A nanobody against a RES family NAD+ phosphorylase

This site on the RES family NAD+ phosphorylase of an Omnitrophica bacterium poses a problem of mixed chemistry. Flexible, positively charged arginines share the surface with aromatic rings and a glycine-rich stretch of backbone, and a binder must compensate for the water it strips from each polar group. The binder here is a nanobody (VHH), with recognition loops CDR1, CDR2 and CDR3. Nothing below is measured; structures and outcomes alike are predictions.

Target sequence: MEVFRVAREAYKTDLSGTGARINGGRWNSPGKAVLYTSENRSLAILETLVHITSRTVTSDLWIATLDIPESVRIDHLNVVKLPSNWNRFRAPLEVVQIGNRWLSEGKTLGLRVPSVLAEQESNILLNPHHPEMDQVEITDVRRLRVDGRLLRPLNRL

Starting nanobody: QVQLVETGGGLVQPGGSLRLSCTASGFTDNDGLMHWVRQAPGKGLEWLSSIFVDGDGPSYADSVKGRFTISRDNAKNTLYLQMNSLQPDDTAVYFCARAEYFGLSYELQYWGQGTQVTVSS

In silico complex, binder last:
């Protein structure tokens, strides 16, 4: 299967999950490495674009395509067990702990989780410390050009 | 126009204490994650502590847990690091940094210029 990741140029081929390890994310606490990817190229782009502000540099964005062999197991999160507020802007602690437990158990390379932005589509968490991570290959890396229509000023001065 | 400014560094004796401050300006949202990070001479960056800009969720590296306390004054937009029981190995440049969302995780976007802490007799 293919998964997609938007990253800044300095990290365009970095599969270590160090950014999430240092800072945390929706599905992990600081101190735990996770590589965040999306099942669709457009979802990977959307997950990045929703956080753009007037301060955000967008000229150094790249999109990587990763291949995960069909023999590698990706778990599916049981969405029935999510808290009712799972999709709020700052992830509830319970959501973060789901990812923390998956990483601590270390049983699968990946966990498929719902996207807050497109709830019928999935993001794919990858555990960079899982033995099967060495089977994940980068098959394409290209610059992401953000269409100027997405960057138009909102103010009518 | 965005800026992080650290203050409160200096020379202290072993066993001493310092309180670092980081004043943030040009940020209008409350969804950032603030860090203290240090760099000892000839070494890489070491993460020390984090807290959300609203004061939620303080966390610490094992190397400083119990000695350092991160806190935030929301009204002053100021981040603090109280450092107790300082030892020579704590000698470093101390940076405050702000992470904001990039995709599904936080990314370090802004750095202060750093403040020197020297622990020596």

Numbering is sequential along each chain and follows no antibody scheme. Each round mutates the parent sequence, meaning the best design so far, and is judged against it.

1. G103R, L104S and Y106I alter CDR3. Through their backbones, Gly103 hydrogen-bonds to target His51, Leu104 to target Arg26, and Tyr106 to target Asn23 and Gly24; Leu104 also nestles against target Tyr36, Glu47 and Asn123. For this variant, the predicted strength of binding shrinks sharply. No reliable binding geometry emerges. Losing the leucine's packing is a plausible cause, but the three effects cannot be separated.

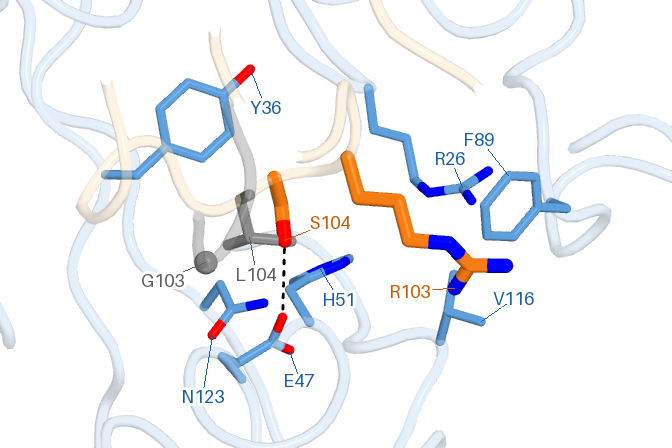
L104S and G103R near target Arg26, Tyr36, Glu47 and His51, with old side chains gray, new ones orange and target residues blue. These views use one predicted model apiece and draw its polar contacts as dashes; the discussion ignores those that don't recur across predictions.

2. D31E, F52Y and L108H span all three loops. Asp31 rests on target Phe89 and Phe52 on target Arg90, while Leu108 grazes target Ile22 and Asn23. Modelled binding with these mutations worsens. Glu31 and Tyr52 keep the same partners, but His108 hydrogen-bonds to target Arg8, and binder Glu107 shifts its salt bridge from that arginine to target Arg5. This rearrangement may be the cost.

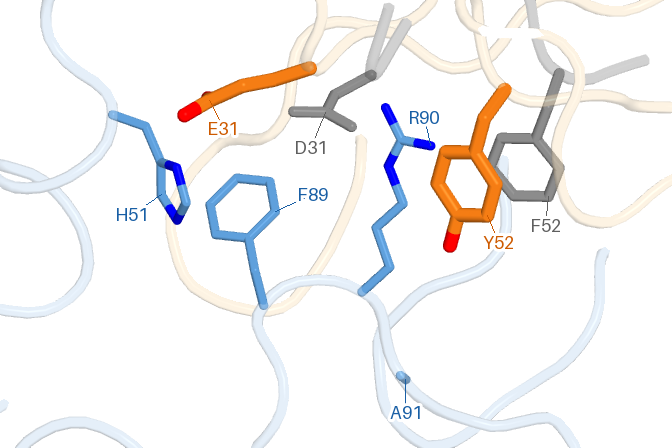
D31E and F52Y with target His51, Phe89 and Arg90.

3. F102Y adds a hydroxyl to a CDR3 ring lodged among target Val6, Ala7, Arg8, Thr48 and Leu61. The substitution greatly reduces predicted affinity for the target. The nanobody can no longer be placed with confidence, which suggests that this largely nonpolar pocket lacks either room or a hydrogen-bond partner for the hydroxyl.

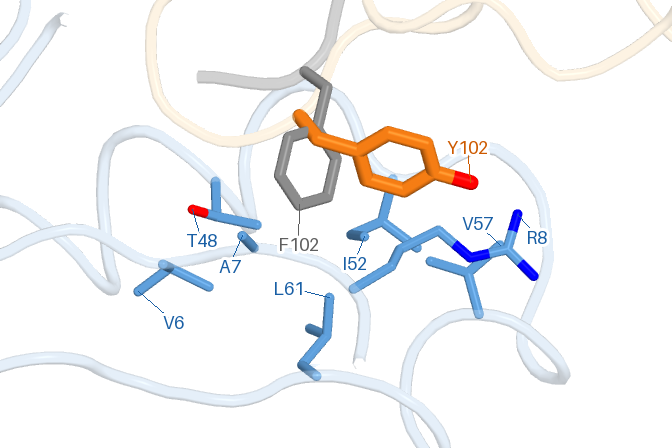
F102Y among target Val6, Ala7, Thr48 and Leu61.

4. F52Y, at the ring against target Arg90, now accompanies L108G and Q109L in CDR3. Leu108 brushes target Ile22 and Asn23, and Gln109 just reaches target Arg8. Here is what the trio does to this binder: it lowers computed affinity steeply. There is no dependable complex to explain why, though a glycine may loosen the loop.

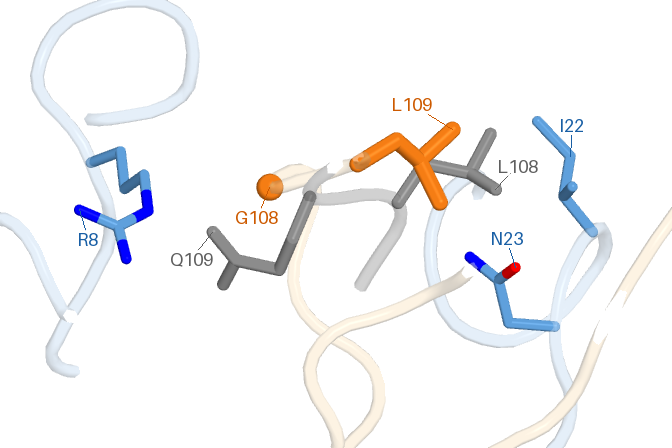
Q109L and L108G, laid onto the parent's pose, with target Arg8, Ile22 and Asn23.

5. Y101W and Y106Q replace two CDR3 tyrosines. Tyr101 lies against target His51 and Phe89, and Tyr106 against target Asn23. For the double variant, the expected strength of binding shrinks greatly. Its placement is uncertain, so crowding by tryptophan and loss of the Tyr106 ring both remain conjectures.

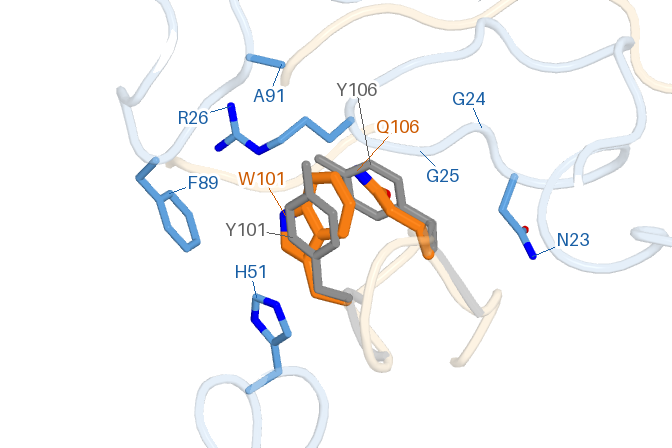
Y101W and Y106Q with target Asn23, Gly24, His51 and Phe89.

6. D31E lengthens the CDR1 acid that touches target Phe89, and L108I moves the branch point of a side chain skimming target Ile22 and Asn23. Predicted binding with the pair improves, and this becomes the parent sequence. Glu31 adds a salt bridge to target Arg90, Ile108 stays peripheral, and binder Tyr106 meets target Gly25. The longer reach of glutamate offers a reason, although neither mutation is tested alone.

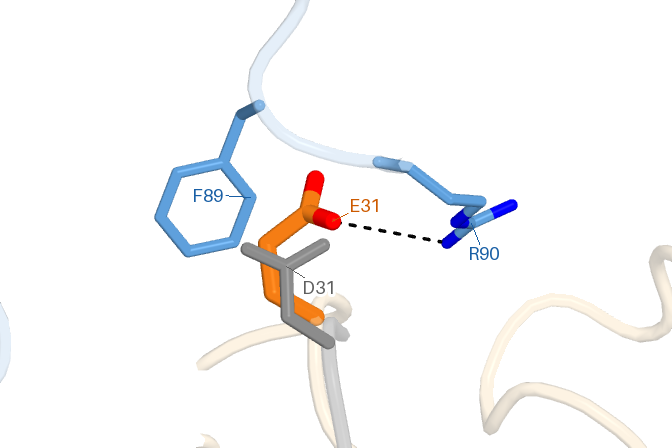
D31E beside target Phe89 and Arg90.

7. F52Y is paired with Q109D; the old residues lean on target Arg90 and graze target Arg8, respectively. The substitutions strongly reduce modelled affinity. Tyr52 keeps its partner, Asp109 has none that lasts, and binder Tyr106 and Glu107 lose packing against target Gly25 and Arg8. A new acid near Glu107 might disturb CDR3, but these modest changes hardly explain so large a loss.

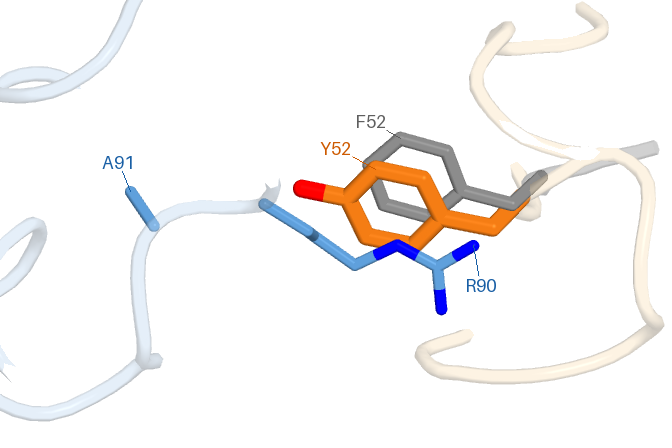
F52Y beside target Arg90 and Ala91.

8. L33K puts a long, charged side chain in CDR1, where leucine makes only glancing contact with target Asn23. Its effect on this binder is to leave predicted affinity about unchanged, and the parent stays. Lys33 hydrogen-bonds to the backbone of target Asn23, a gain perhaps offset by the cost of dehydrating the amine or by binder Tyr106 leaving target Gly25.

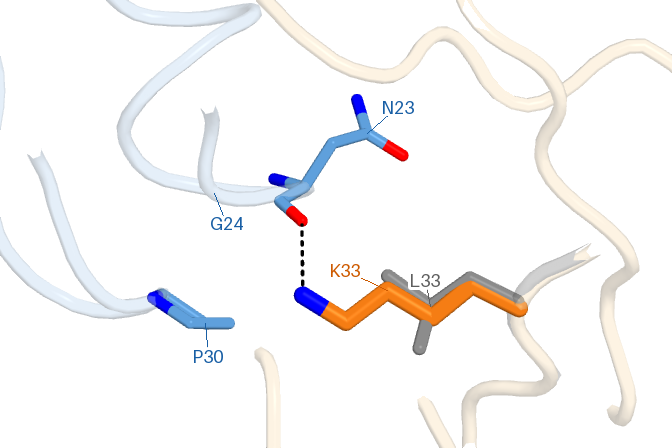
L33K with target Asn23, Gly24 and Pro30.

9. G103H places a ring on the CDR3 glycine whose backbone bonds to target His51. For the G103H variant, the computed strength of binding falls steeply. His103 presses against target Arg5, Thr37 and Ala44 and hydrogen-bonds to target Ser38, but the original backbone bond disappears, as does the bridge from binder Glu31 to target Arg90. Accommodating the rigid ring probably shifts the nanobody.

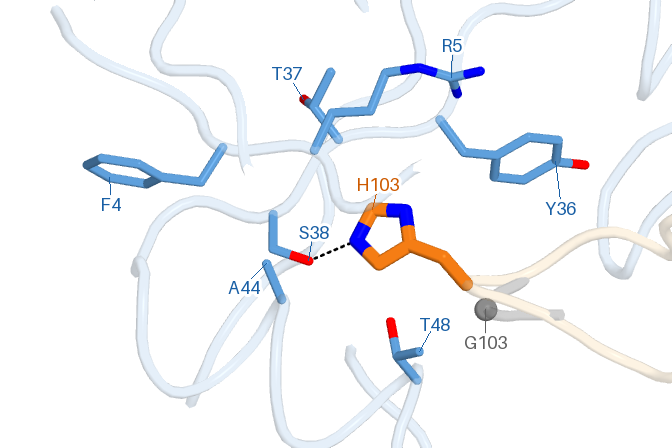
G103H among target Arg5, Thr37, Ser38 and Ala44.

10. Y101P removes the CDR3 tyrosine that contacts target His51 and Phe89 and hydrogen-bonds to the latter's backbone. Binding with Y101P is predicted to improve, and the mutation joins the parent sequence. Of those partners, Pro101 retains only His51. Binder Ser105 takes over from Tyr106 in bonding to the backbone of target Gly24. With some packing lost, the benefit may come from proline holding the loop in a suitable shape.

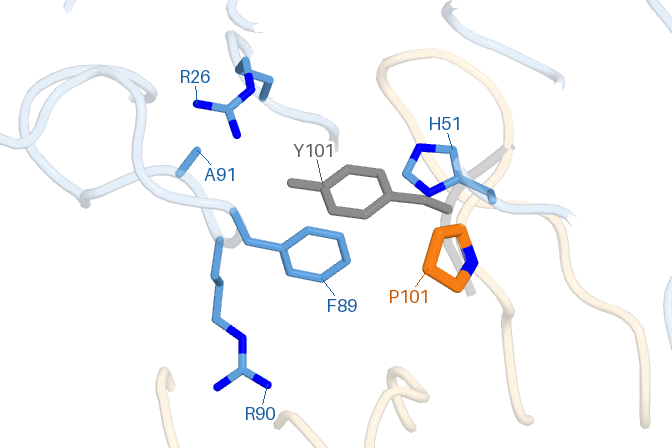
Y101P with target Arg26, His51 and Phe89.

11. D54V removes a CDR2 carboxylate that pairs with target Arg90. The substitution is roughly neutral with respect to predicted affinity and is not kept. Val54 bonds to the arginine through its backbone, while binder Asp56 also loses its salt bridge there. These ion pairs may be worth little overall, as is common where water competes for the charges.

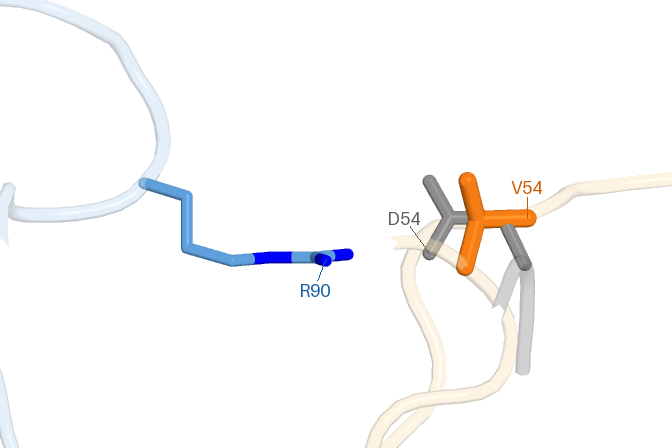
D54V beside target Arg90.

12. D29L and D56N neutralize acids paired with target Arg55 and Arg90, respectively, and L104V shortens the side chain against target Tyr36, Glu47 and Asn123. Here is what they do together: they lower expected affinity greatly. Both salt bridges go, though Asn56 still touches its arginine. Val104 keeps the backbone bond to target Arg26 but no longer reaches target Asn123. Poorer filling and lost charge may both contribute.

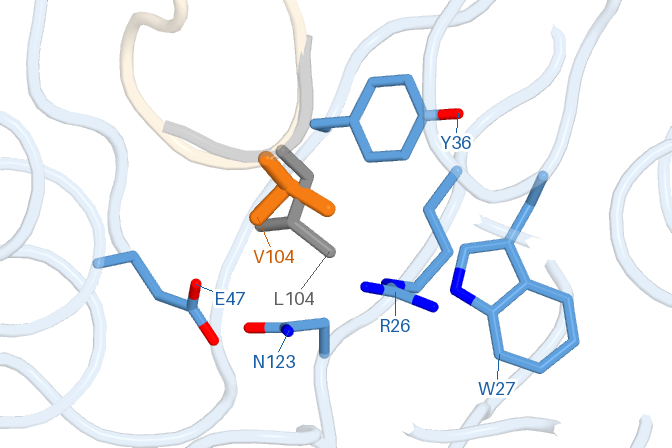
L104V among target Arg26, Tyr36, Glu47 and Asn123.

13. D29T and L33K in CDR1 accompany R98N in CDR3. Asp29 forms a salt bridge with target Arg55, Arg98 holds a like charge near that same arginine, and Leu33 grazes target Asn23. For this variant, the predicted strength of binding grows, and all three mutations enter the parent sequence. Thr29 and Asn98 make no stable target contact, Lys33 bonds to the backbone of target Asn23, and binder Phe27 settles against target Arg55. Since L33K alone is neutral in an earlier parent, relief of repulsion is a reasonable but unproven explanation.

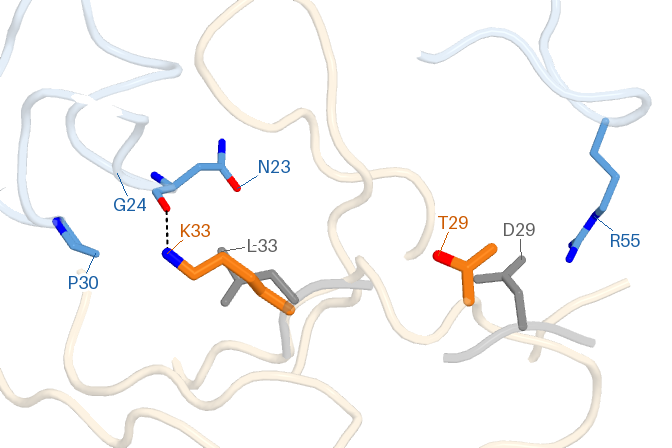
L33K and D29T with target Asn23, Gly24 and Arg55.

14. N30Y and H35S in CDR1 come with P101G. The Asn30 backbone bonds to target Arg90, His35 touches and hydrogen-bonds to target Asn23, and Pro101 rests on target His51. Modelled binding with this set worsens. Tyr30 and Gly101 only brush their partners and Ser35 loses its own, although binder Glu31 gains a bond to target His51. Weaker anchoring and a floppier CDR3 are both plausible causes.

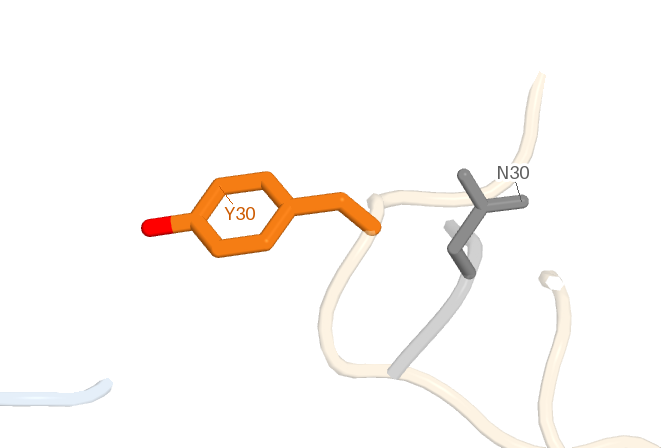
N30Y, with no target residue near enough to be drawn.

15. F27Y modifies the CDR1 ring against target Arg55, and G103R replaces the glycine bonded to target His51. The substitutions are about neutral for computed affinity, and the parent stays. Tyr27 adds a backbone bond to its arginine. Arg103 preserves the glycine's bond and gains one to the backbone of target Val6, but nears the positive charge of target Arg5. A flexible chain may fit where histidine does not, though the parent differs from those of rounds 1 and 9.

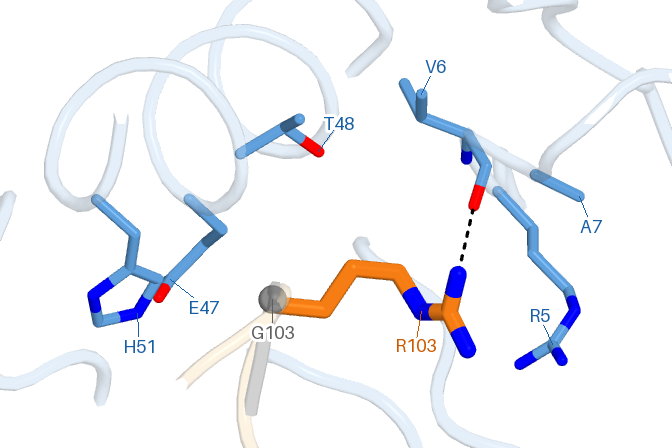
G103R with target Arg5, Val6 and His51.

16. I108P and Y110R alter the end of CDR3, where Ile108 skims target Ile22 and Asn23 and Tyr110 now has no steady partner. The pair has this effect on the binder: it lowers predicted affinity. Neither new residue engages the target firmly, and binder Phe27 parts from target Arg55. Proline may distort the loop here, or the added positive charge may be unwelcome.

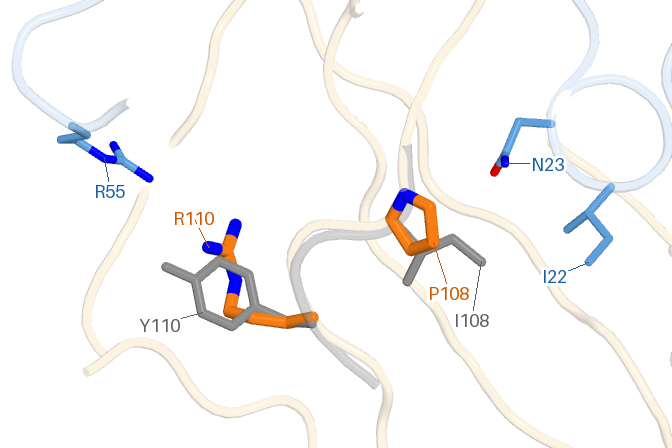
I108P and Y110R with target Ile22, Asn23 and Arg55.

17. E31D, F52Y and L104M are conservative changes. Glu31 touches target Phe89, Phe52 touches target Arg90, and Leu104 sits among target Arg26, Tyr36, Glu47 and Asn123. For this variant, the modelled strength of binding persists, and the parent is retained. The new residues keep most of these contacts, although binder Phe27 leaves target Arg55. Methionine, unlike valine, still reaches target Asn123, which suggests that length matters here.

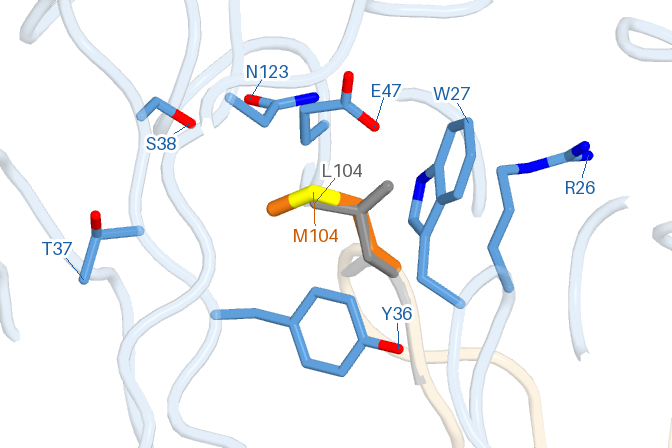
L104M among target Arg26, Tyr36, Glu47 and Asn123.

The best design is the parent sequence from round 13. It carries D29T, D31E, L33K, R98N, Y101P and L108I, and is predicted to bind far better than the starting nanobody, through a confidently modelled interface.

Final nanobody: QVQLVETGGGLVQPGGSLRLSCTASGFTTNEGKMHWVRQAPGKGLEWLSSIFVDGDGPSYADSVKGRFTISRDNAKNTLYLQMNSLQPDDTAVYFCANAEPFGLSYEIQYWGQGTQVTVSS

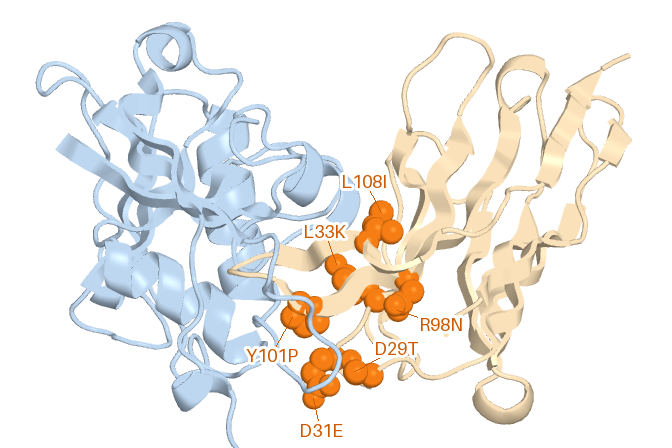
The final complex, with the target pale blue, the binder pale orange and side chains that differ from the start as orange spheres.

The predictions favor a binder whose CDR3 carries the interface. They favor proline at 101 against target His51, phenylalanine at 102 in the pocket of target Ala7, Thr48 and Leu61, and a long nonpolar side chain, leucine or methionine, at 104. Binder residues 103 to 106 supply hydrogen bonds, mostly through the backbone, and Glu107 pairs with target Arg8. Around this core, binder Lys33 and His35 hold target Asn23, an acid at 31 rests on target Phe89, and an aromatic ring at 52 meets target Arg90. Near target Arg55, neutral residues at binder positions 29 and 98 are favored in combination with Lys33, while the salt bridge from binder Asp54 appears dispensable.

The predictions most clearly disfavor a hydroxyl on the ring at binder position 102 and histidine at 103. On the weaker evidence of combined mutations, they also disfavor short side chains at 104, replacement of His35 or Tyr106, glycine, proline or histidine at 108, and changes to Gln109. Close fit and a well-held CDR3 appear to matter more to this target than additional contacts.